The target was a plasmid stabilization protein from Streptomyces. Its site, approached here by an antibody Fv, was a largely helical surface that mixed hydrophobic and polar side chains.

Target sequence: MSAYRITFSAQARADLLALGELLAQEVLVGITAELGTDPHGGTSIERPLGGGPWDRVAFVAGWATVRYLVSEGPGIDPPVITVIRVIP

Starting design: VH: QVQLVQSGAEVKKPGASVKVSCKASGYTFDPYALHWVRQAPGQGLEWMGYIIPVIDLTSYHQNFKDRVTMTRDTSISTAYMELSRLRSDDTAVYYCARSYLFVESGGVLAIWGQGTTVTVSS VL: DIVMSQSPSSLSASVGDRVTITCKSSQSLYQSYFKKNVLAWYQQKPGKSPKLLIYWASSRESGVPDRFSGSGSGTDFTLTISSLQPEDFATYYCQQKKGGTTFGQGTKLEIK

Backbone model:
Amino acid sequence: MSAYRITFSAQARADLLALGELLAQEVLVGITAELGTDPHGGTSIERPLGGGPWDRVAFVAGWATVRYLVSEGPGIDPPVITVIRVIP
Amino acid sequence: QVQLVQSGAEVKKPGASVKVSCKASGYTFDPYALHWVRQAPGQGLEWMGYIIPVIDLTSYHQNFKDRVTMTRDTSISTAYMELSRLRSDDTAVYYCARSYLFVESGGVLAIWGQGTTVTVSS
Amino acid sequence: DIVMSQSPSSLSASVGDRVTITCKSSQSLYQSYFKKNVLAWYQQKPGKSPKLLIYWASSRESGVPDRFSGSGSGTDFTLTISSLQPEDFATYYCQQKKGGTTFGQGTKLEIK
């Protein structure tokens, strides 16, 4: 299991629905495995013109651009990833 | 090692509801779709719908959308299928099945539960 | 729904025979993202859950004997058993996942 709890915004849920079962499942497995264990590593970068180092973008599953927020620090247990967008 | 284990047989009267469980083990439950498929006696396989547990995303076949509810409890890696307003022609074996990743196989149903017999009789 | 039609509905054959079962879809099963046909074949024995044999129309699942092969593209697909064995008595289903999920009606294979 990941060290981070992963949640999804209304827009991210809509993005996943628009992808359909097969592609949504592919990217969700990738989000869990790649971001859930290391949300700051891999292809992750601070989102250009974003809200700071906690506002991130990464490639997931080799094809999807995922925007997410990382909430961590004192008083946040477990730390949380909030997926904002999933863009093919 | 990967297993789907379903709840036991049920006998119901017309108009009742049934809730079948499917407990998963041996894999990360949350991101994989779980499908429900039924088979009436002597008949073929009939796809009912799926749930993706991590986001509680469901999709139901048109024939069942008014009567089926698929849910899950991620803390115990268990999915549920509830069918309401049962009729005698809902008598069937109900299976849960997990798809493989799309990139690997096109999302085919590779892992099946043992099936749950639901009998609806007046 | 994409309709899946199997032929024949039932078939009797002897051990050692070459058997073919066909599956026809109402729409192309070709998926352009993966450049493959989203078609699977399953075997089901009485009282048992279906078992995956073939995916991507022609790829054999792990542990499935070499005598099982799949072929076809677009709307026309075939499952072939090259040398029928006693344990191959079963019902066979094709399944598409190009748009939703639909099974063929099944082909019952009986051993003479």

Residues are numbered sequentially along each chain, not by an antibody scheme. All structures and outcomes were computed predictions, and none was measured in a laboratory.

The target's helices contributed Arg13, Leu16, Leu17, Glu21, Leu22, Leu23, Gln25, Glu26, Leu28 and Val29 to the site, and its strands added Phe8 and Trp63. Each variant was made from and compared with the working design, the best obtained up to that point.

The heavy-chain A33R variant was expected to be a far weaker binder than the starting design. Ala33, in CDR-H1, had rested against target Glu21 and made a backbone hydrogen bond with Gln25, but with arginine the complex could not be modelled reliably. Although its charge complemented the glutamate, arginine was probably too large for the space.

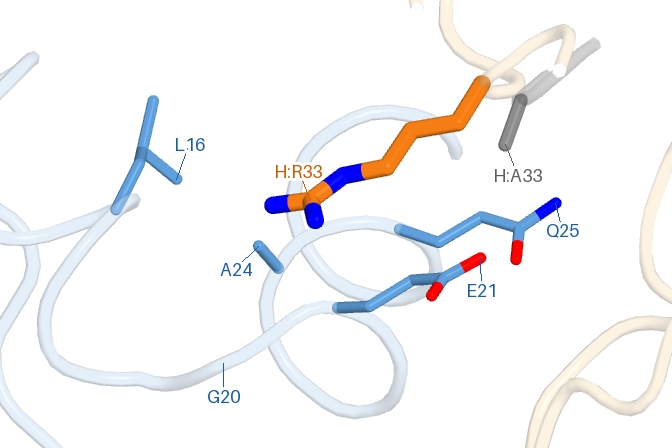
Heavy-chain A33R, with the old side chain in gray, the new one in orange and target residues, including Glu21 and Gln25, in blue. Throughout, dashed lines are the polar contacts of just the one model drawn; the text counts only contacts that most of the models share.

In CDR-H3, heavy-chain F102I was predicted to be harmless but no improvement, and it was not kept. Phenylalanine had lain against target Leu22 and Leu23. Isoleucine retained Leu22 and exchanged Leu23 for packing and a backbone hydrogen bond with Glu26, while heavy-chain Ile55 lost target Leu16. The gains and losses apparently balanced.

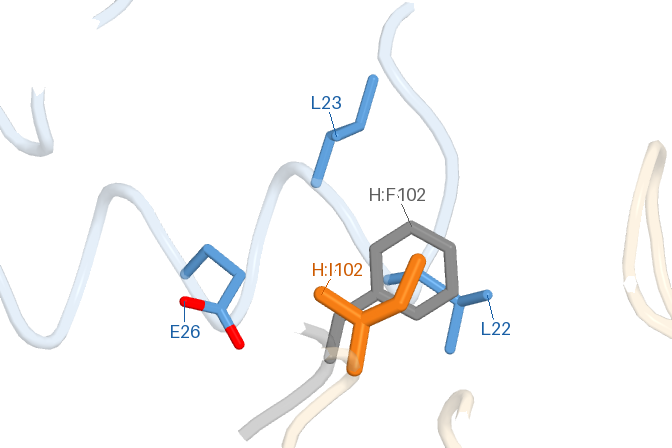
Heavy-chain F102I with target Leu22, Leu23 and Glu26.

Heavy-chain A33P was predicted to be harmful. Proline touched target Glu21 and Gln25 but lacked alanine's backbone hydrogen bond to the latter, consistent with its having no amide hydrogen to donate. Heavy-chain Pro31, Tyr32 and Ile55 also parted from target Leu28, Val29 and Leu16, respectively, suggesting that the disturbance had spread.

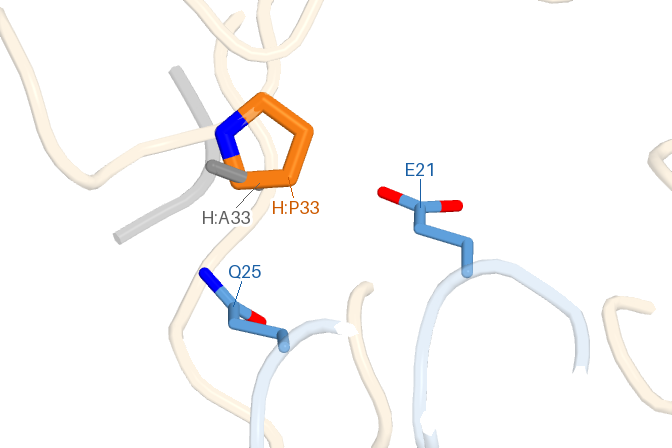
Heavy-chain A33P with target Glu21 and Gln25.

Pairing heavy-chain Y50N with light-chain K97Y gave what was expected to be a much weaker binder. Tyr50 had packed against target Glu21, while Lys97 had formed a salt bridge with that glutamate and touched Leu22. No dependable arrangement emerged for the variant. Replacing two partners of Glu21 was a plausible cause, although their separate effects were unknown.

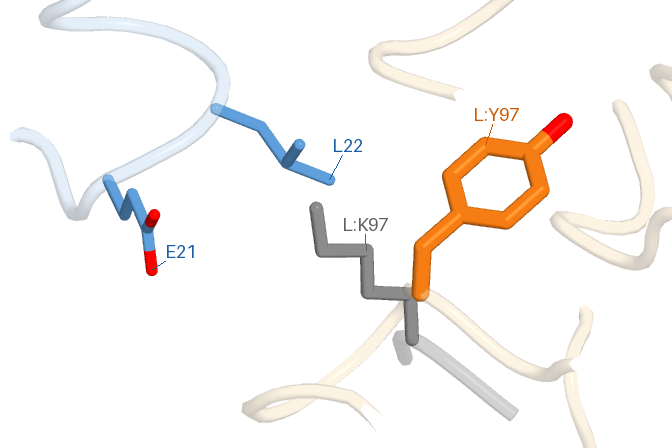
Light-chain K97Y with target Glu21 and Leu22.

Light-chain Y33H, in CDR-L1, was predicted to be very helpful, and this variant became the working design. Histidine preserved tyrosine's packing against target Leu23 and Trp63 and added a hydrogen bond to Glu26. The smaller ring seemed well suited to a hydrophobic patch bordered by an acid. Elsewhere, heavy-chain Leu57 gained contact with target Arg13, and light-chain Phe34 and Lys97 gained packing against target Leu22 and Glu21, respectively. Heavy-chain Val54, Ile55 and Tyr100 gave up their respective contacts with target Leu28, Leu16 and Gln25.

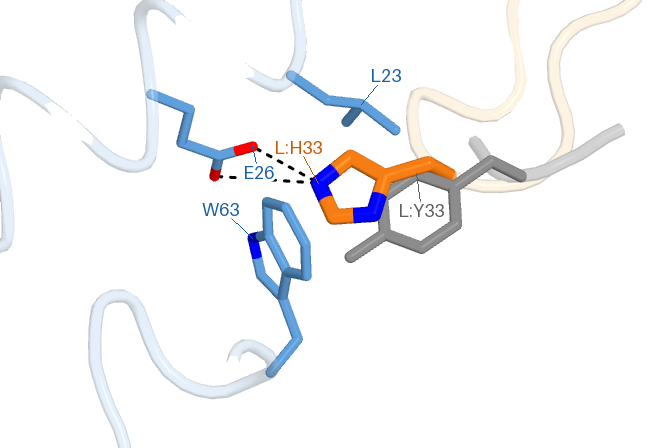
Light-chain Y33H with target Leu23, Glu26 and Trp63.

On this background, light-chain Q31H was expected to leave binding about unchanged and was not adopted. Glutamine had only grazed target Leu23, whereas histidine settled against it. Light-chain Lys97, however, lost its packing against target Glu21, which may have cancelled any benefit.

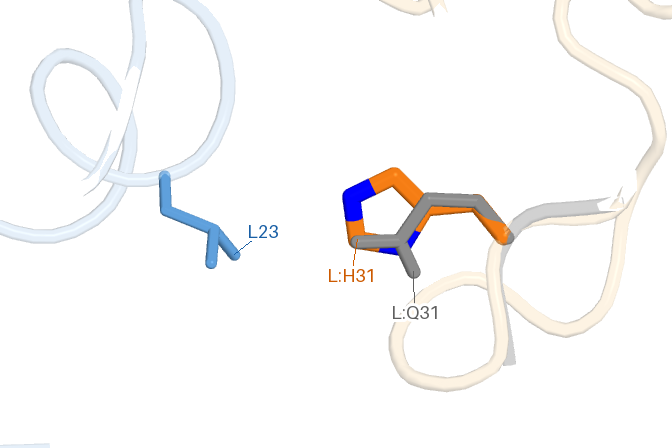
Light-chain Q31H with target Leu23.

Heavy-chain L57I and light-chain F34Y together were predicted to be very harmful. Isoleucine kept leucine's contact with target Arg13 but shifted from Leu17 to Leu16. Tyrosine kept phenylalanine's contact with target Leu23 and added a hydrogen bond to Glu26, but left Leu22, which light-chain Val38 now touched. Poorer hydrophobic fit may have outweighed the new bond, though neither substitution could be blamed individually.

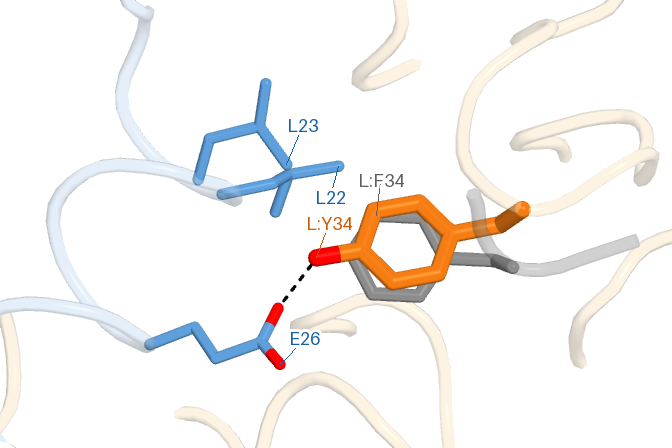
Light-chain F34Y with target Leu22, Leu23 and Glu26.

With heavy-chain P31F, the antibody was expected to be a far weaker binder. Proline had touched target Val29 in the working design, and phenylalanine reached Leu28 and Thr32 as well, while light-chain Lys97 lost its packing against target Glu21. Since wider contact did not help, proline may have mattered more for holding CDR-H1 in shape.

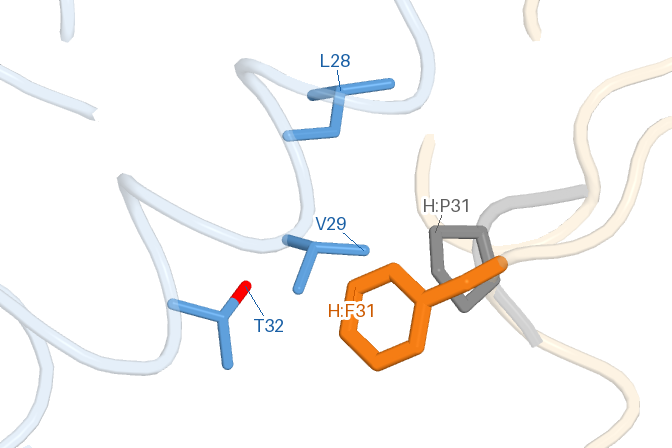
Heavy-chain P31F with target Leu28, Val29 and Thr32.

The heavy-chain substitution S99L was predicted to be harmful. Ser99 had hydrogen-bonded to target Gln25 in the starting design but had no persistent target contact by this stage, and leucine made none either. Heavy-chain Leu57 and light-chain Lys97 lost packing against target Arg13 and Glu21, respectively, so the added bulk may have acted indirectly through the base of CDR-H3.

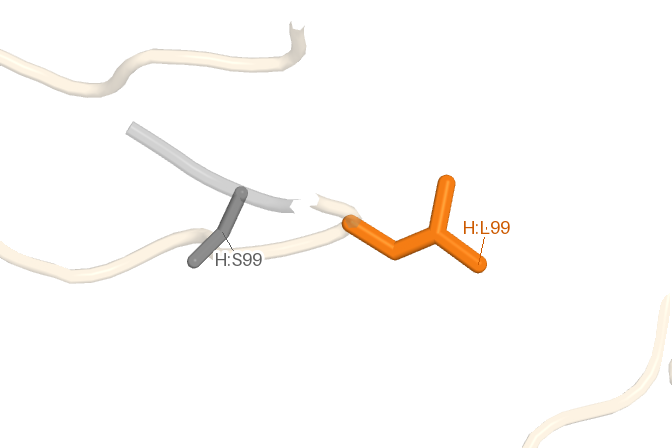
Heavy-chain S99L, with no target residue near enough to be drawn.

Heavy-chain H35Y was expected to produce a much weaker binder. Tyrosine hydrogen-bonded to target Glu21, as histidine had, and also pressed against it. Heavy-chain Ala33 and light-chain Lys97 both lost their packing there, suggesting that the larger ring crowded the glutamate's other partners. Heavy-chain Leu57 also lost target Arg13, although heavy-chain Val54 regained target Leu28.

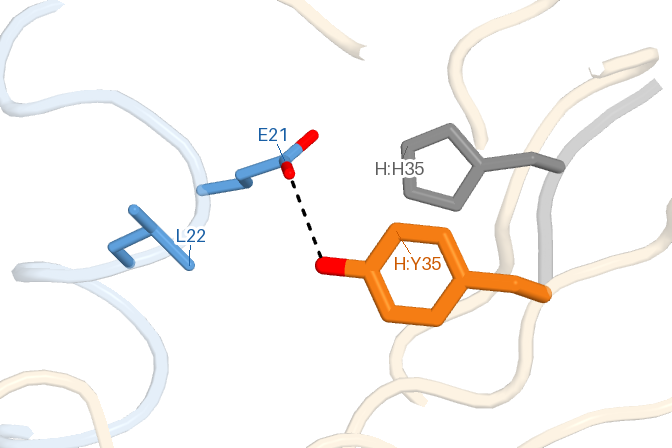
Heavy-chain H35Y with target Glu21 and Leu22.

The variant combining heavy-chain D56G with light-chain Q31H was expected to be a stronger binder, and both substitutions entered the working design. Asp56 had made a backbone hydrogen bond with target Arg13, which glycine only brushed, while histidine again turned a glancing contact with target Leu23 into packing. Because Q31H alone had been neutral, the gain appeared to require D56G, by itself or in combination. The contacts did not explain why, but glycine may have eased a tight turn in CDR-H2.

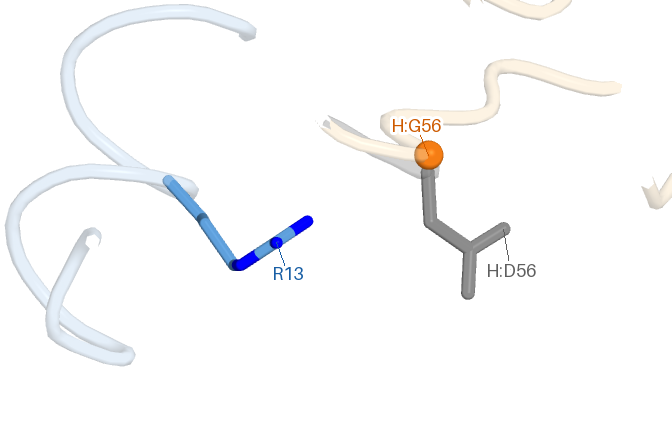
Heavy-chain D56G with target Arg13.

Against this new working design, heavy-chain P31I was predicted to be harmful. Proline now touched both target Leu28 and Val29, and isoleucine did the same. However, heavy-chain Tyr32 and light-chain Lys97 lost packing against target Gln25 and Glu21, respectively, again suggesting a structural role for the proline ring.

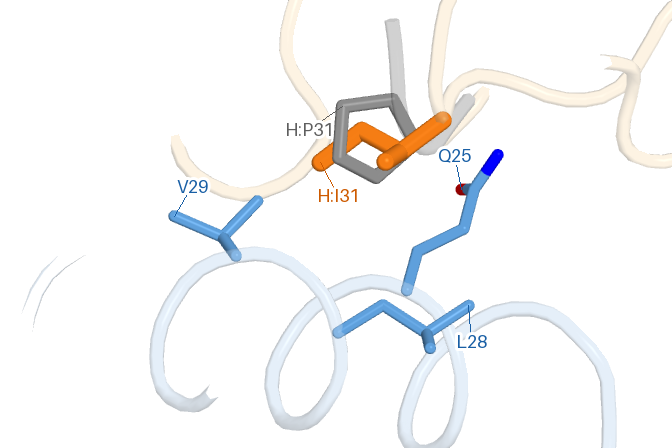
Heavy-chain P31I with target Gln25, Leu28 and Val29.

Heavy-chain A33S/S99L was expected to be a far weaker binder. Ser33 kept alanine's contacts and added hydrogen bonds to target Glu21 and Gln25, while position 99 still had no lasting target contact. Heavy-chain Val54 and light-chain Val38 gained hydrophobic contacts, but heavy-chain Leu57 and light-chain Lys97 lost packing against target Arg13 and Glu21. Extra hydrogen bonds thus did not rescue the pair, although the effect of serine alone remained unknown.

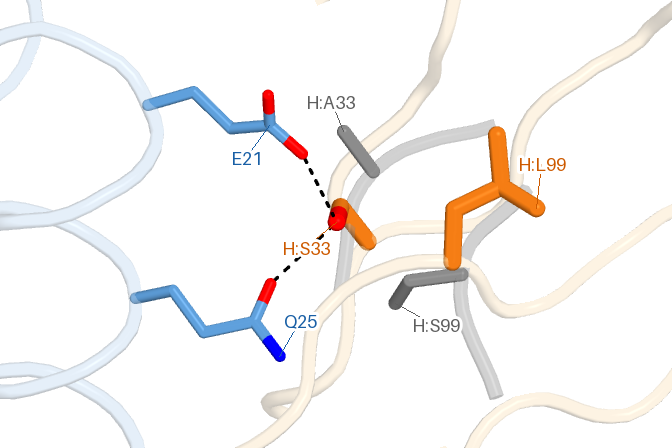
Heavy-chain A33S/S99L with target Glu21 and Gln25.

The heavy-chain pair P31I/S99L was predicted to be harmful. Ile31 kept proline's contact with target Val29 but not Leu28, and Leu99, like serine, found no stable partner on the target. Light-chain Val38 gained target Leu22, whereas heavy-chain Ile55 lost target Leu28 and light-chain Lys97 no longer packed against target Glu21. Each substitution had already been unfavorable alone.

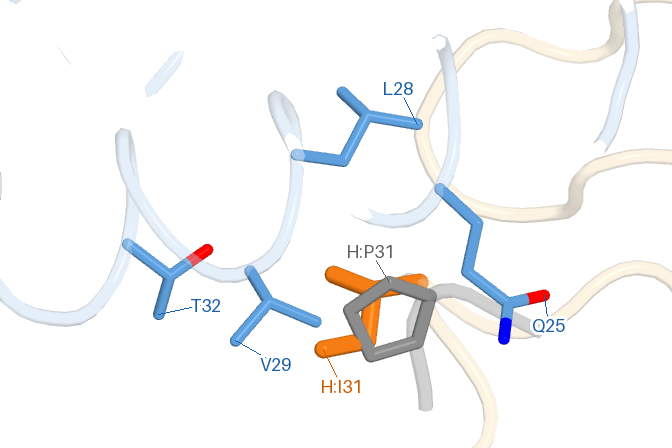
Heavy-chain P31I with target Gln25, Leu28, Val29 and Thr32.

Tried alone on the current working design, heavy-chain S99L was again expected to give a weaker binder. Neither side chain engaged the target consistently. Heavy-chain Tyr32 and Leu57 lost target Gln25 and Arg13, while heavy-chain Val54 and light-chain Val38 gained target Leu28 and Leu22, a rearrangement consistent with an indirect effect.

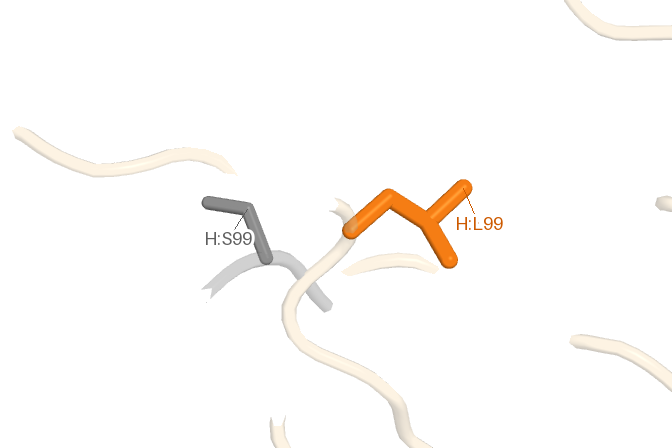
Heavy-chain S99L, with no target residue within drawing distance.

Heavy-chain Y100K was predicted to be very harmful. Neither tyrosine nor lysine held a persistent target contact on this background, and the only loss was the packing of light-chain Lys97 against target Glu21. The contacts did not account for so large an effect, though the aromatic ring may have supported CDR-H3 from within the antibody.

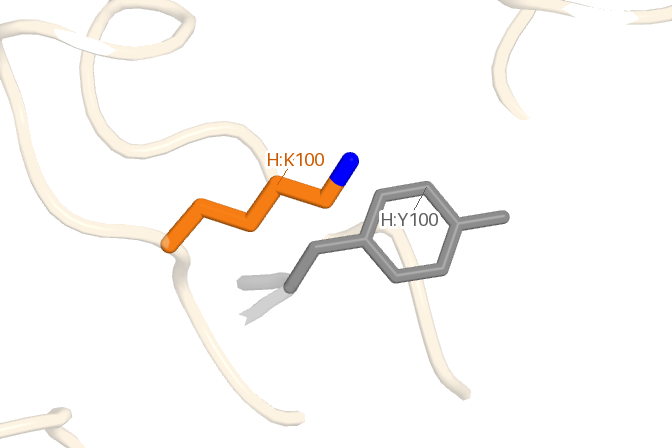
Heavy-chain Y100K, with the old binder overlaid on the new pose and no target residue near enough to be drawn.

The best design overall carried heavy-chain D56G and light-chain Q31H/Y33H. Its interface was modelled with confidence, and it was expected to be a far stronger binder than the starting design.

Final design: VH: QVQLVQSGAEVKKPGASVKVSCKASGYTFDPYALHWVRQAPGQGLEWMGYIIPVIGLTSYHQNFKDRVTMTRDTSISTAYMELSRLRSDDTAVYYCARSYLFVESGGVLAIWGQGTTVTVSS VL: DIVMSQSPSSLSASVGDRVTITCKSSQSLYHSHFKKNVLAWYQQKPGKSPKLLIYWASSRESGVPDRFSGSGSGTDFTLTISSLQPEDFATYYCQQKKGGTTFGQGTKLEIK

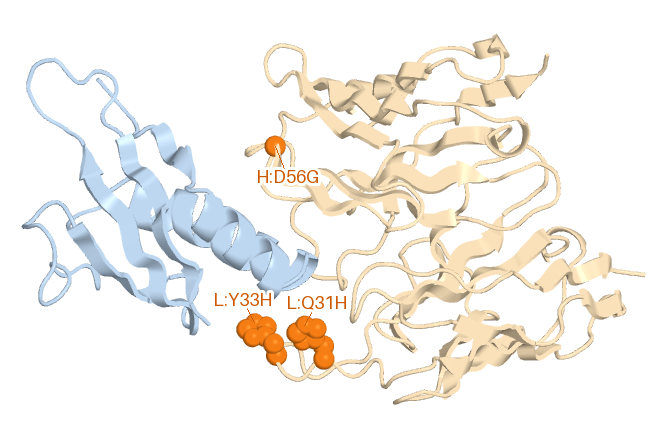
The final complex, with the target in pale blue, the binder in pale orange and the side chains that differ from the start as orange spheres.

Taken together, the predictions favored a binder that surrounded target Glu21 with a small heavy-chain Ala33, a hydrogen-bonding heavy-chain His35, an aromatic heavy-chain Tyr50 and a positively charged light-chain Lys97. Heavy-chain Pro31, Tyr32, Ile52, Ile55 and Leu57 supplied hydrophobic cover for target Phe8, Leu17, Leu28 and Val29. On the light chain, the clearest preference was for histidine at position 33, which could pack against target Leu23 and Trp63 while hydrogen-bonding to Glu26, with light-chain Phe34 covering target Leu22 and Leu23. Glycine at heavy-chain position 56 was favored alongside light-chain His31.

The predictions disfavored larger side chains at heavy-chain positions 31, 33, 35 and 99, lysine in place of heavy-chain Tyr100, and the paired changes tried at heavy-chain Tyr50 and light-chain Lys97 or at heavy-chain Leu57 and light-chain Phe34. Added contacts alone were a poor guide, and the favored designs kept the close fit around target Glu21 and the residues that appeared to hold the loops in shape.